Designing a minibinder against a dinitrogenase iron-molybdenum cofactor biosynthesis domain

The target is a dinitrogenase iron-molybdenum cofactor biosynthesis domain-containing protein from the Bacteroidota/Chlorobiota group.

Target sequence: MKIAITATGNSLNSKVDSRFGRCSYFAVYDMDENQTKFIKNPNKEAAEGAGPAAVQLIAKQGVTQIISGEFGGKAKSILEDLNIQMIMLNGPEKSIQEVLDLMAINK

Starting binder sequence: MKLYKPKIELVGPSKDPEIELPESWLKYEKEITILIDEEKGILRIVIEDAILNEEDLLELVGDAIKYAIKNNLNIEIDIEEVSEDEQ

Here is the predicted structure of the unmutated complex.
Amino acid sequence: MKIAITATGNSLNSKVDSRFGRCSYFAVYDMDENQTKFIKNPNKEAAEGAGPAAVQLIAKQGVTQIISGEFGGKAKSILEDLNIQMIMLNGPEKSIQEVLDLMAINK
Amino acid sequence: MKLYKPKIELVGPSKDPEIELPESWLKYEKEITILIDEEKGILRIVIEDAILNEEDLLELVGDAIKYAIKNNLNIEIDIEEVSEDEQ
Repeated sequence: MKIAITATGNSLNSKVDSRFGRCSYFAVYDMDENQTKFIKNPNKEAAEGAGPAAVQLIAKQGVTQIISGEFGGKAKSILEDLNIQMIMLNGPEKSIQEVLDLMAINK
Repeated sequence: MKLYKPKIELVGPSKDPEIELPESWLKYEKEITILIDEEKGILRIVIEDAILNEEDLLELVGDAIKYAIKNNLNIEIDIEEVSEDEQ
């Protein structure tokens, strides 16, 4: 099972990025291998369509859940059509490692 | 000591006529609202108004995410930090 988390940087010490379509990186956690890889978001500065493009990018990774702060309406619709669950986490800033620790509880 | 006031909302298709919540949520009986839209087949579970320390917050949030994944629900978690001043 693979989970995507929007991140401000390319390390586990990076913070969750509250923006889905315009985040800096996607942290893709592979639960079977217990490994995280970071993918730079090529559409961070796109004039339009960043949300749908981000969905296509994480879908190609084979993720089933996406953790972020805010999702645009178009992105939500596509995520629902692809059966990718949205986990919207807002509040005090958390690192990628802190979120992964929560996901260990979720297994 | 830091305190937190979470609001957690789980939303998705109602696929089981019996709703089985985590046992750890029994202490939040008064903070949980369950709403079912039978016409649309939509389940909504809202947890709000609890004030928790960090340990209890992480347990509640972790269990809520686990429940959402198991039951194919989307989840929104909004955490407000509530300071308790030291004298």

All structures and changes in binding described here are computed predictions, not measurements.

Round 1 makes Asp63→Glu and Lys66→Trp in the binder's first helix. Binding after these substitutions is predicted to be stronger. Asp63 has no steady partner, whereas the longer Glu63 reaches target Asn106. Lys66 only grazes target Ile105 and Asn106, but Trp66 lies against target Met1, Met31, Met103, Asn106 and Lys107 and hydrogen-bonds to the Met103 backbone. A broad indole ring plausibly suits these flexible, nonpolar methionines, although either substitution may contribute. Both enter the running best.

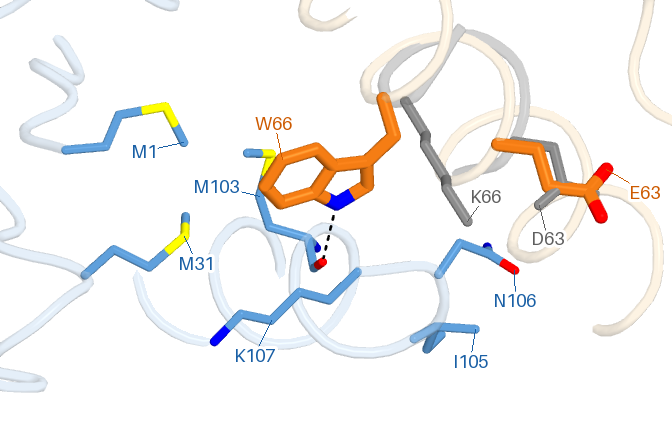
Lys66→Trp and Asp63→Glu, with old side chains gray, new ones orange, and target Met1, Met31, Met103, Ile105, Asn106 and Lys107 blue. Dashes in these pictures mark polar contacts in a single prediction; only those that persist from model to model count as bonds in the text.

Round 2 tries Trp66→Lys with Glu76→Lys, in the binder's fourth strand. Once these are made, the binder is expected to grip the target more loosely than the running best does. Lys76 still rests on target Met88, but Lys66 gives up the ring's packing and hydrogen bond, and binder Glu63 loses target Asn106. The contacts point to the helix as the likelier source of the loss. Neither substitution is kept.

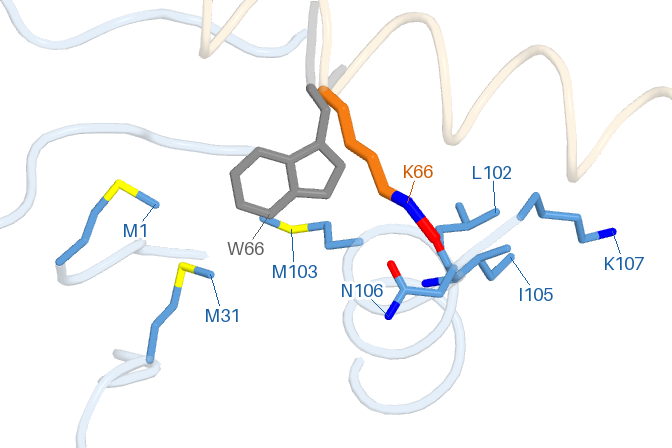
Trp66→Lys beside target Met1, Met31, Met103, Ile105 and Asn106.

Round 3 introduces Val61→Met and Glu63→Lys in the helix. Our model suggests that the pair enhances recognition of the target. Met61 keeps valine's contact with target Leu102 and extends to Lys94, while Lys63 stays against target Asn106 and adds a hydrogen bond to its backbone. Elsewhere, binder Glu76 gains a hydrogen bond to target Asn90, and binder Tyr4 draws back from target Pro92. Greater reach may help at either substituted position. This design becomes the running best.

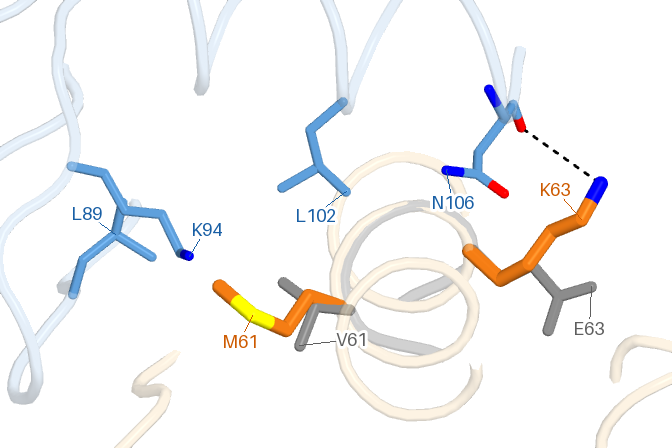
Val61→Met and Glu63→Lys with target Leu89, Lys94, Leu102 and Asn106.

Round 4 combines Ile65→His in the helix with Glu76→Trp. Predicted binding afterward is far weaker. Binder Ile65 sits against target Ile87 and Met103. Histidine keeps these neighbors and adds Ile67, but probably pays for placing polar nitrogens among nonpolar groups. Trp76 retains target Met88 without the hydrogen bond to Asn90. Binder Met61, Trp66 and Ile69 also lose target Lys94, Met1 and Ile87, respectively, suggesting a wider disturbance. The running best stands.

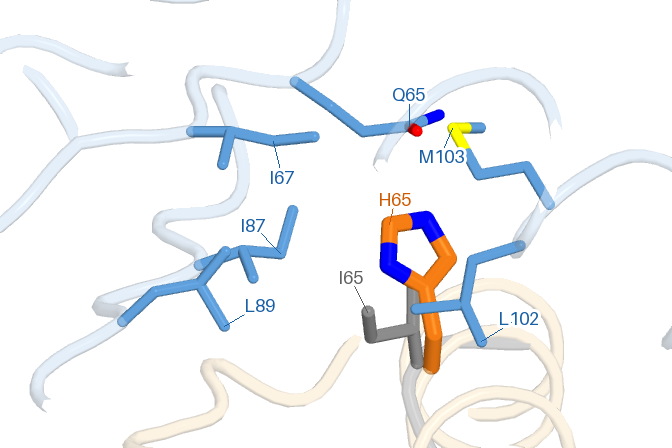
Ile65→His among target Ile67, Ile87, Leu89 and Met103.

Round 5 makes Gly62→Trp in the helix and Ile75→Trp in the fourth strand. With these in place, the binder is expected to hold the target far more loosely than the running best does. Gly62 lies just within reach of target Leu102 and Asn106. Ile75 touches target Ile87 and pairs its backbone with Met86 and Met88, as neighboring strands do in a sheet. The variant cannot be placed reliably on the target, so its contacts are unknown, though crowding by either ring is a reasonable guess. Both are discarded.

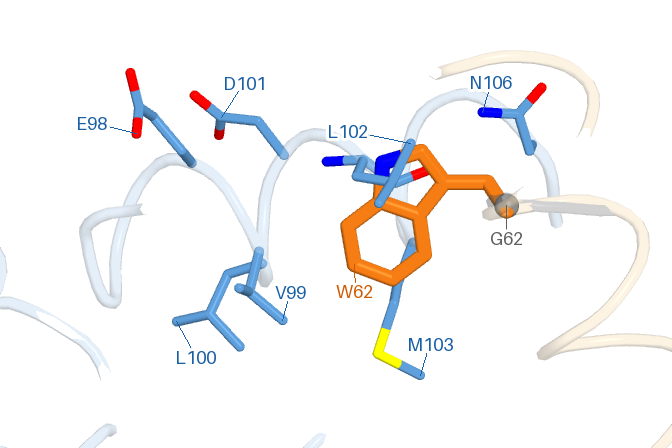
Gly62→Trp, with the variant laid onto the earlier design's pose, near target Val99, Leu102, Met103 and Asn106.

Round 6 tests Glu59→Asp and Trp66→Asn, both in the helix. The model suggests that they hinder recognition. Position 59 remains marginal, brushing target Ile105 instead of Asn106. Asn66 preserves the hydrogen bond to the target's Met103 backbone but loses the ring's packing, which suggests that the bond alone is not enough. The running best is unchanged.

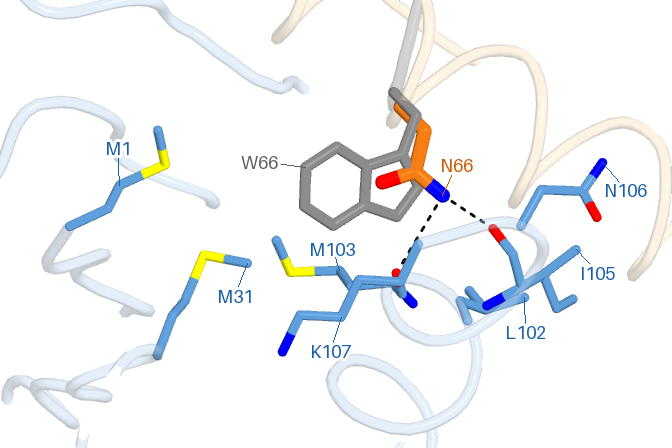
Trp66→Asn with target Met1, Met31, Met103, Asn106 and Lys107.

Round 7 pairs Trp66→Ser with Glu81→Val in the fourth strand. Binding after these changes is computed to be weaker. Ser66 makes no lasting contact, presumably being too short to reach the target's methionines, and Val81 only skims target Pro92, on which glutamate rests. Either loss could matter, and the pair is dropped.

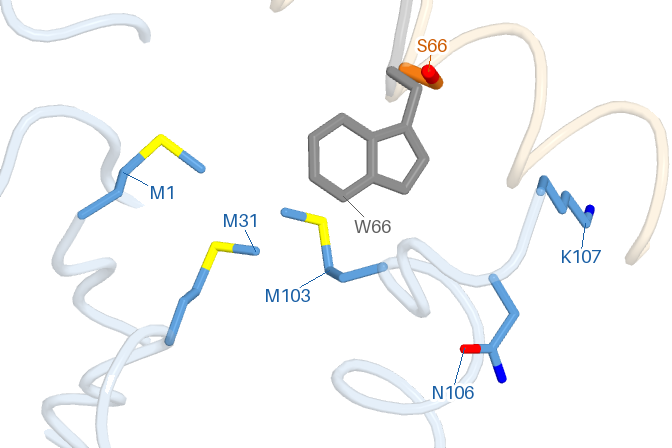
Trp66→Ser facing target Met1, Met31, Met103, Asn106 and Lys107.

Round 8 makes Ile69→Met in the helix and Ile79→Leu in the fourth strand. Once both are made, the predicted grip is far looser than that of the running best. Met69 keeps target Gln65 and Ile87 and adds Met1 and Met103. Leu79 preserves both the backbone hydrogen bond with target Asn90 and the contact with Pro92. These contacts do not explain so large a decline. Both isoleucines stay.

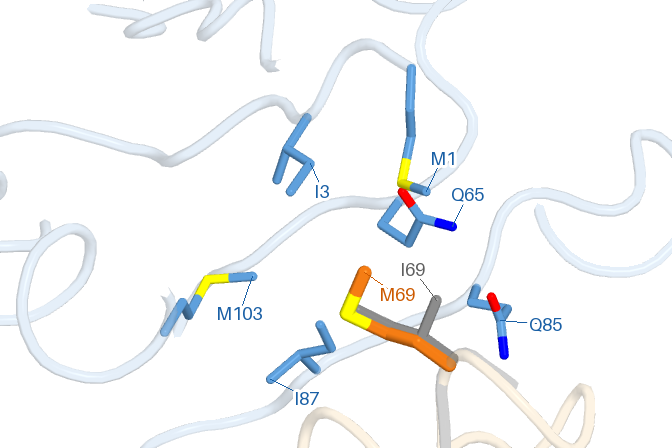
Ile69→Met near target Met1, Gln65, Ile87 and Met103.

Round 9 places Gly62→Phe and Ile65→Trp about a helical turn apart. Our model suggests that they greatly hinder recognition. No dependable bound arrangement emerges. In the running best, Gly62 lies near target Leu102 and Asn106, and Ile65 already meets target Ile87 and Met103, so added bulk at either position may keep the helix from seating. Neither is carried forward.

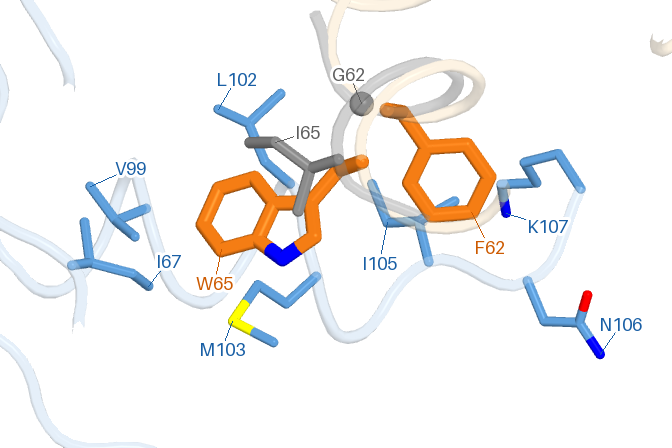
Ile65→Trp and Gly62→Phe with target Ile67, Val99, Leu102, Met103 and Asn106.

Round 10 combines Trp66→Tyr with Asn72→Leu in a binder loop. Modelled binding after these substitutions is far weaker. Of tryptophan's target partners, Tyr66 keeps only Lys107, although binder Ile69 picks up target Met1. Position 72 grazes target Gln85 before and after. The smaller ring apparently cannot stand in for indole, but leucine may also strain the loop, since asparagine adopts turn conformations more readily. The running best remains.

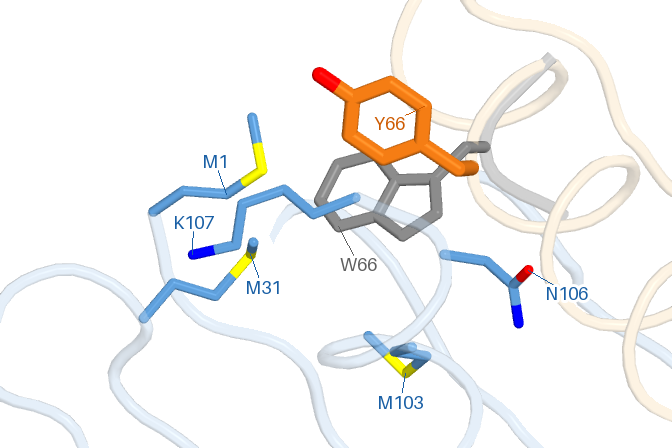
Trp66→Tyr beside target Met1, Met31, Met103, Asn106 and Lys107.

Round 11 repeats Trp66→Lys and Glu76→Lys, now in a binder carrying Met61 and Lys63. The variant is expected to grip the target far more loosely than the running best does. Lys66 touches and hydrogen-bonds to target Asn106 but leaves the methionines. Lys76 keeps target Met88 and loses the hydrogen bond to Asn90. That bond is not at stake in round 2, which may partly explain the larger penalty here. The pair is again rejected.

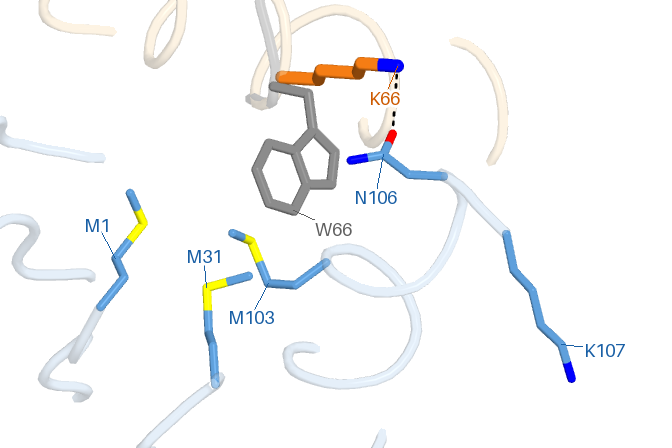
Trp66→Lys with target Met1, Met31, Met103, Asn106 and Lys107.

Round 12 joins Trp66→Lys to Asp78→Thr in the fourth strand. The model indicates that these sharply impair recognition. Thr78 settles against target Asn90, which aspartate only brushes, while Lys66 retains just target Met103, without the hydrogen bond. The added strand contact seems unable to offset the missing ring. Neither change is adopted.

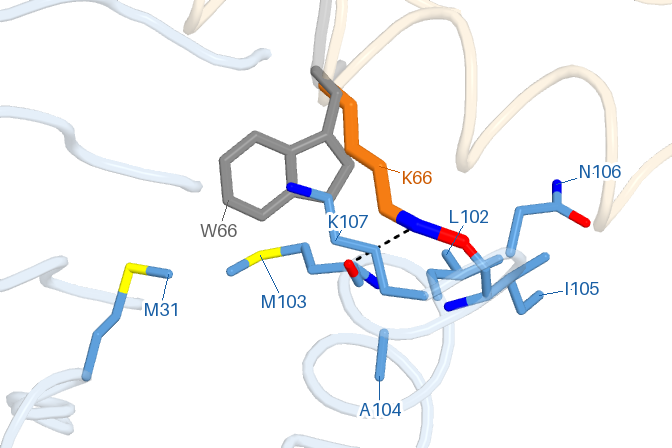
Trp66→Lys near target Met31, Leu102, Met103, Ala104 and Asn106.

Round 13 makes Ala68→Asn in the helix and Ile75→Leu. Binding afterward is predicted to be weaker. Asn68 contacts target Ile87 but lacks the hydrogen bond from alanine's backbone to target Gln85. Leu75 keeps the strand pairing and its contact with target Ile87. Farther away, binder Leu58 loses target Leu102, and binder Trp66 loses target Met1 and Asn106, while binder Ile69 gains Met1. This pattern suggests that the helix shifts, though either substitution could be responsible. The running best is retained.

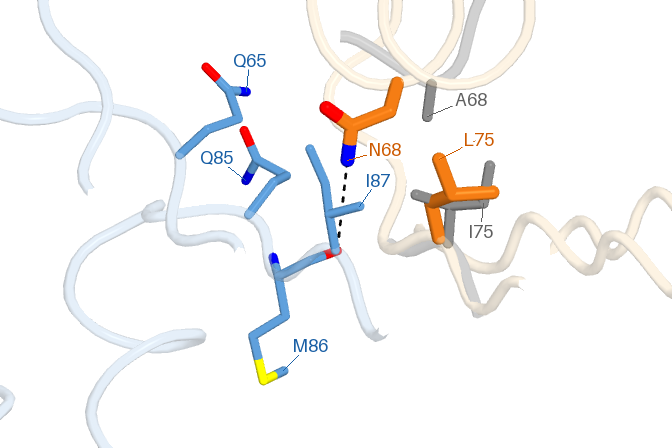
Ile75→Leu and Ala68→Asn opposite target Gln65, Gln85, Met86 and Ile87.

Round 14 tries Leu58→Asn in the helix with Asp78→Tyr. Once these are made, the binder is expected to grip about as tightly as the running best does. Position 58 trades nonpolar contact with target Leu102 for a hydrogen bond to Lys94, and Tyr78 lies across target Met88 and Asn90. Binder Tyr4 regains target Pro92, but binder Trp66 loses target Asn106, and binder Glu76 loses its bond to Asn90. Gains and losses may roughly cancel, and the running best is not replaced.

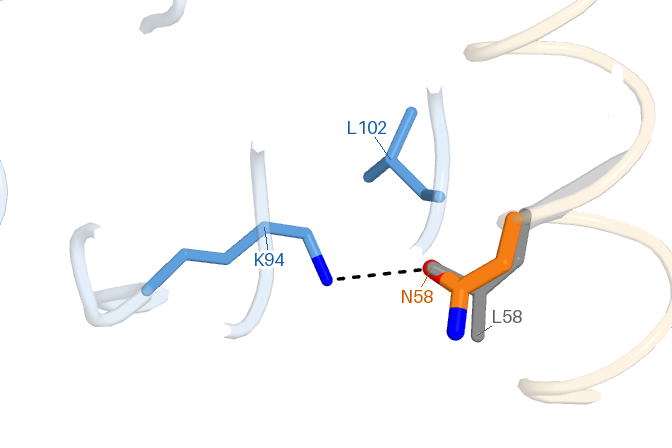
Leu58→Asn with target Lys94 and Leu102.

Round 15 pairs Asp78→Tyr with Leu73→Tyr in the loop before the fourth strand. Our model suggests that they have little effect on recognition. Position 73 hydrogen-bonds to target Gln85 through its backbone, which tyrosine supplies just as leucine does. Tyr78 again covers target Met88 and Asn90, and binder Glu76 again loses its bond to Asn90, hinting that the two compete for that residue. Neither substitution is kept.

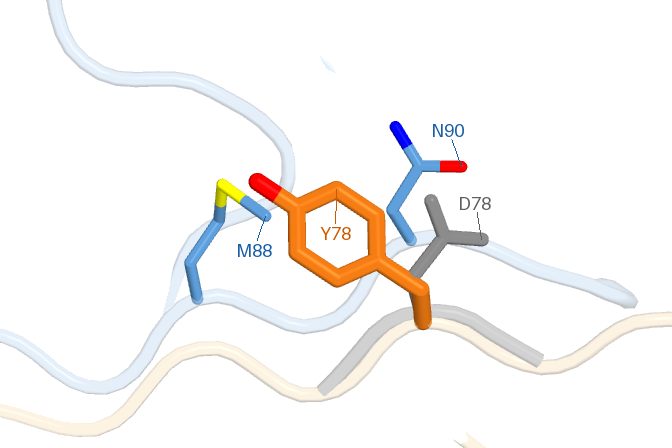
Asp78→Tyr with target Met88 and Asn90.

Round 16 makes Tyr4→Phe in the binder's first strand, together with Trp66→Arg. Computed binding after the pair is weaker. Either ring at position 4 only skims target Pro92. Arg66 hydrogen-bonds to the target's Met103 backbone without reproducing tryptophan's packing, as asparagine does in round 6. Its charged tip is probably a poor match for methionines. The running best stays.

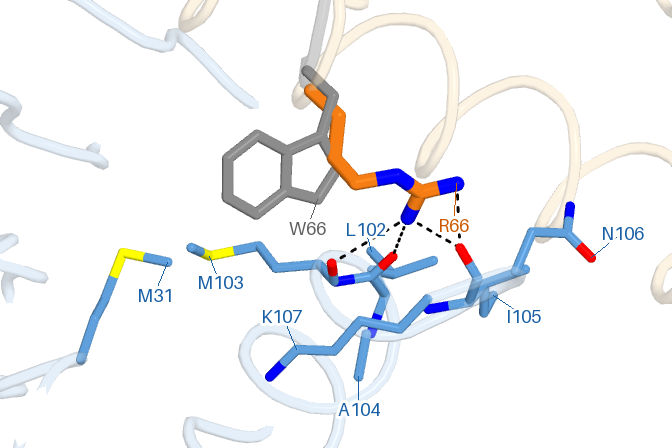
Trp66→Arg beside target Met31, Met103, Asn106 and Lys107.

Round 17 tests Met61→Glu and Trp66→Tyr. With both in place, the binder is predicted to hold the target more loosely than the running best does. Glu61 keeps target Leu102 and forms a salt bridge with Lys94, whereas Tyr66 makes only a glancing contact with target Asn106. The charge pair apparently does not repay the lost packing, although its own worth is not isolated. Both are set aside.

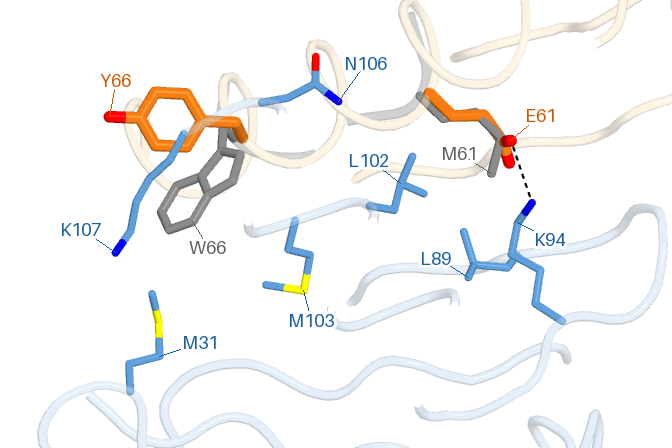
Trp66→Tyr and Met61→Glu with target Met31, Lys94, Leu102, Met103 and Asn106.

Round 18 combines Met61→Ile with Trp66→Lys. The model suggests that these severely hinder recognition. Ile61, branched like the original valine, touches target Leu102 but no longer reaches Lys94. Lys66 rests on target Met103 and Ala104, a narrower footprint than tryptophan's, and binder Glu76 loses its hydrogen bond to target Asn90. The losses probably add up, and neither substitution is kept.

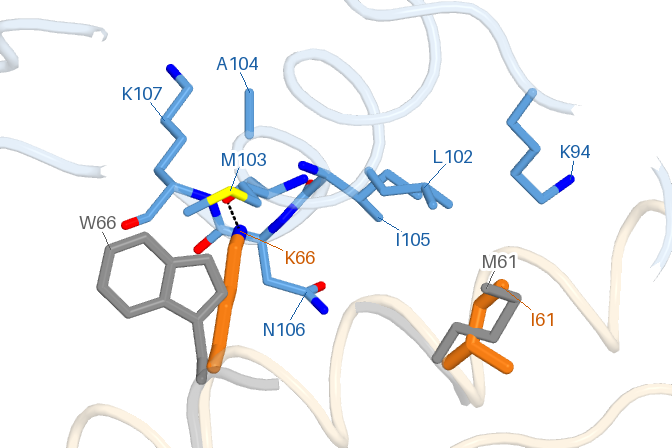
Trp66→Lys and Met61→Ile with target Lys94, Leu102, Met103 and Ala104.

The overall best is the design from round 3. It differs from the start by Val61→Met, Asp63→Lys and Lys66→Trp, and is predicted to bind far more strongly, through a confidently modelled interface.

Final binder sequence: MKLYKPKIELVGPSKDPEIELPESWLKYEKEITILIDEEKGILRIVIEDAILNEEDLLELMGKAIWYAIKNNLNIEIDIEEVSEDEQ

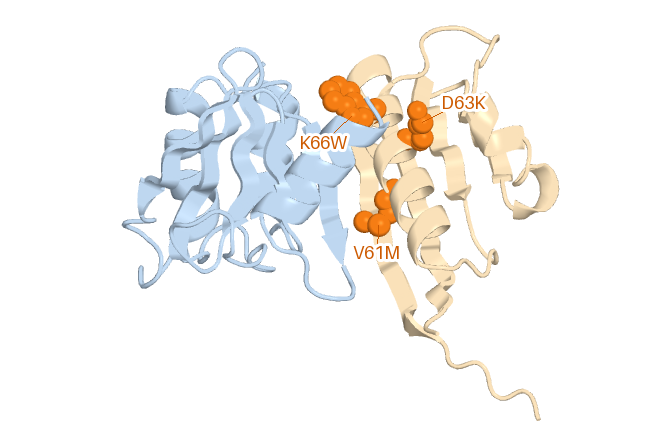
The whole final complex, with the target pale blue, the binder pale orange, and side chains that differ from the start as orange spheres.

The predictions favor a binder that meets this target with both a strand and a helix. The backbones of binder Ile75, Ile77 and Ile79 pair with target Met86, Met88 and Asn90, while their nonpolar side chains meet target Ile87, Leu89 and Pro92. Binder Asn74 and Glu76 add hydrogen bonds, and Glu81 rests on target Pro92. Tyrosine is tolerated at binder positions 73 and 78, but pairs that include even leucine at 75 or 79 lower predicted binding.

On the binder's helix, the predictions favor tryptophan at 66, which both covers the target's methionine patch and donates a hydrogen bond. Every variant replacing it fares worse, although each carries a second substitution. They also favor long side chains at 61 and 63, with methionine reaching target Lys94 and Leu102 and lysine reaching target Asn106, along with isoleucine at 65 and 69 and small residues at 62 and 68. With the same caution about paired changes, they argue against bulky rings at 62, 65 and 75, a polar residue at 65, and giving up the packing of Trp66 for a hydrogen bond alone.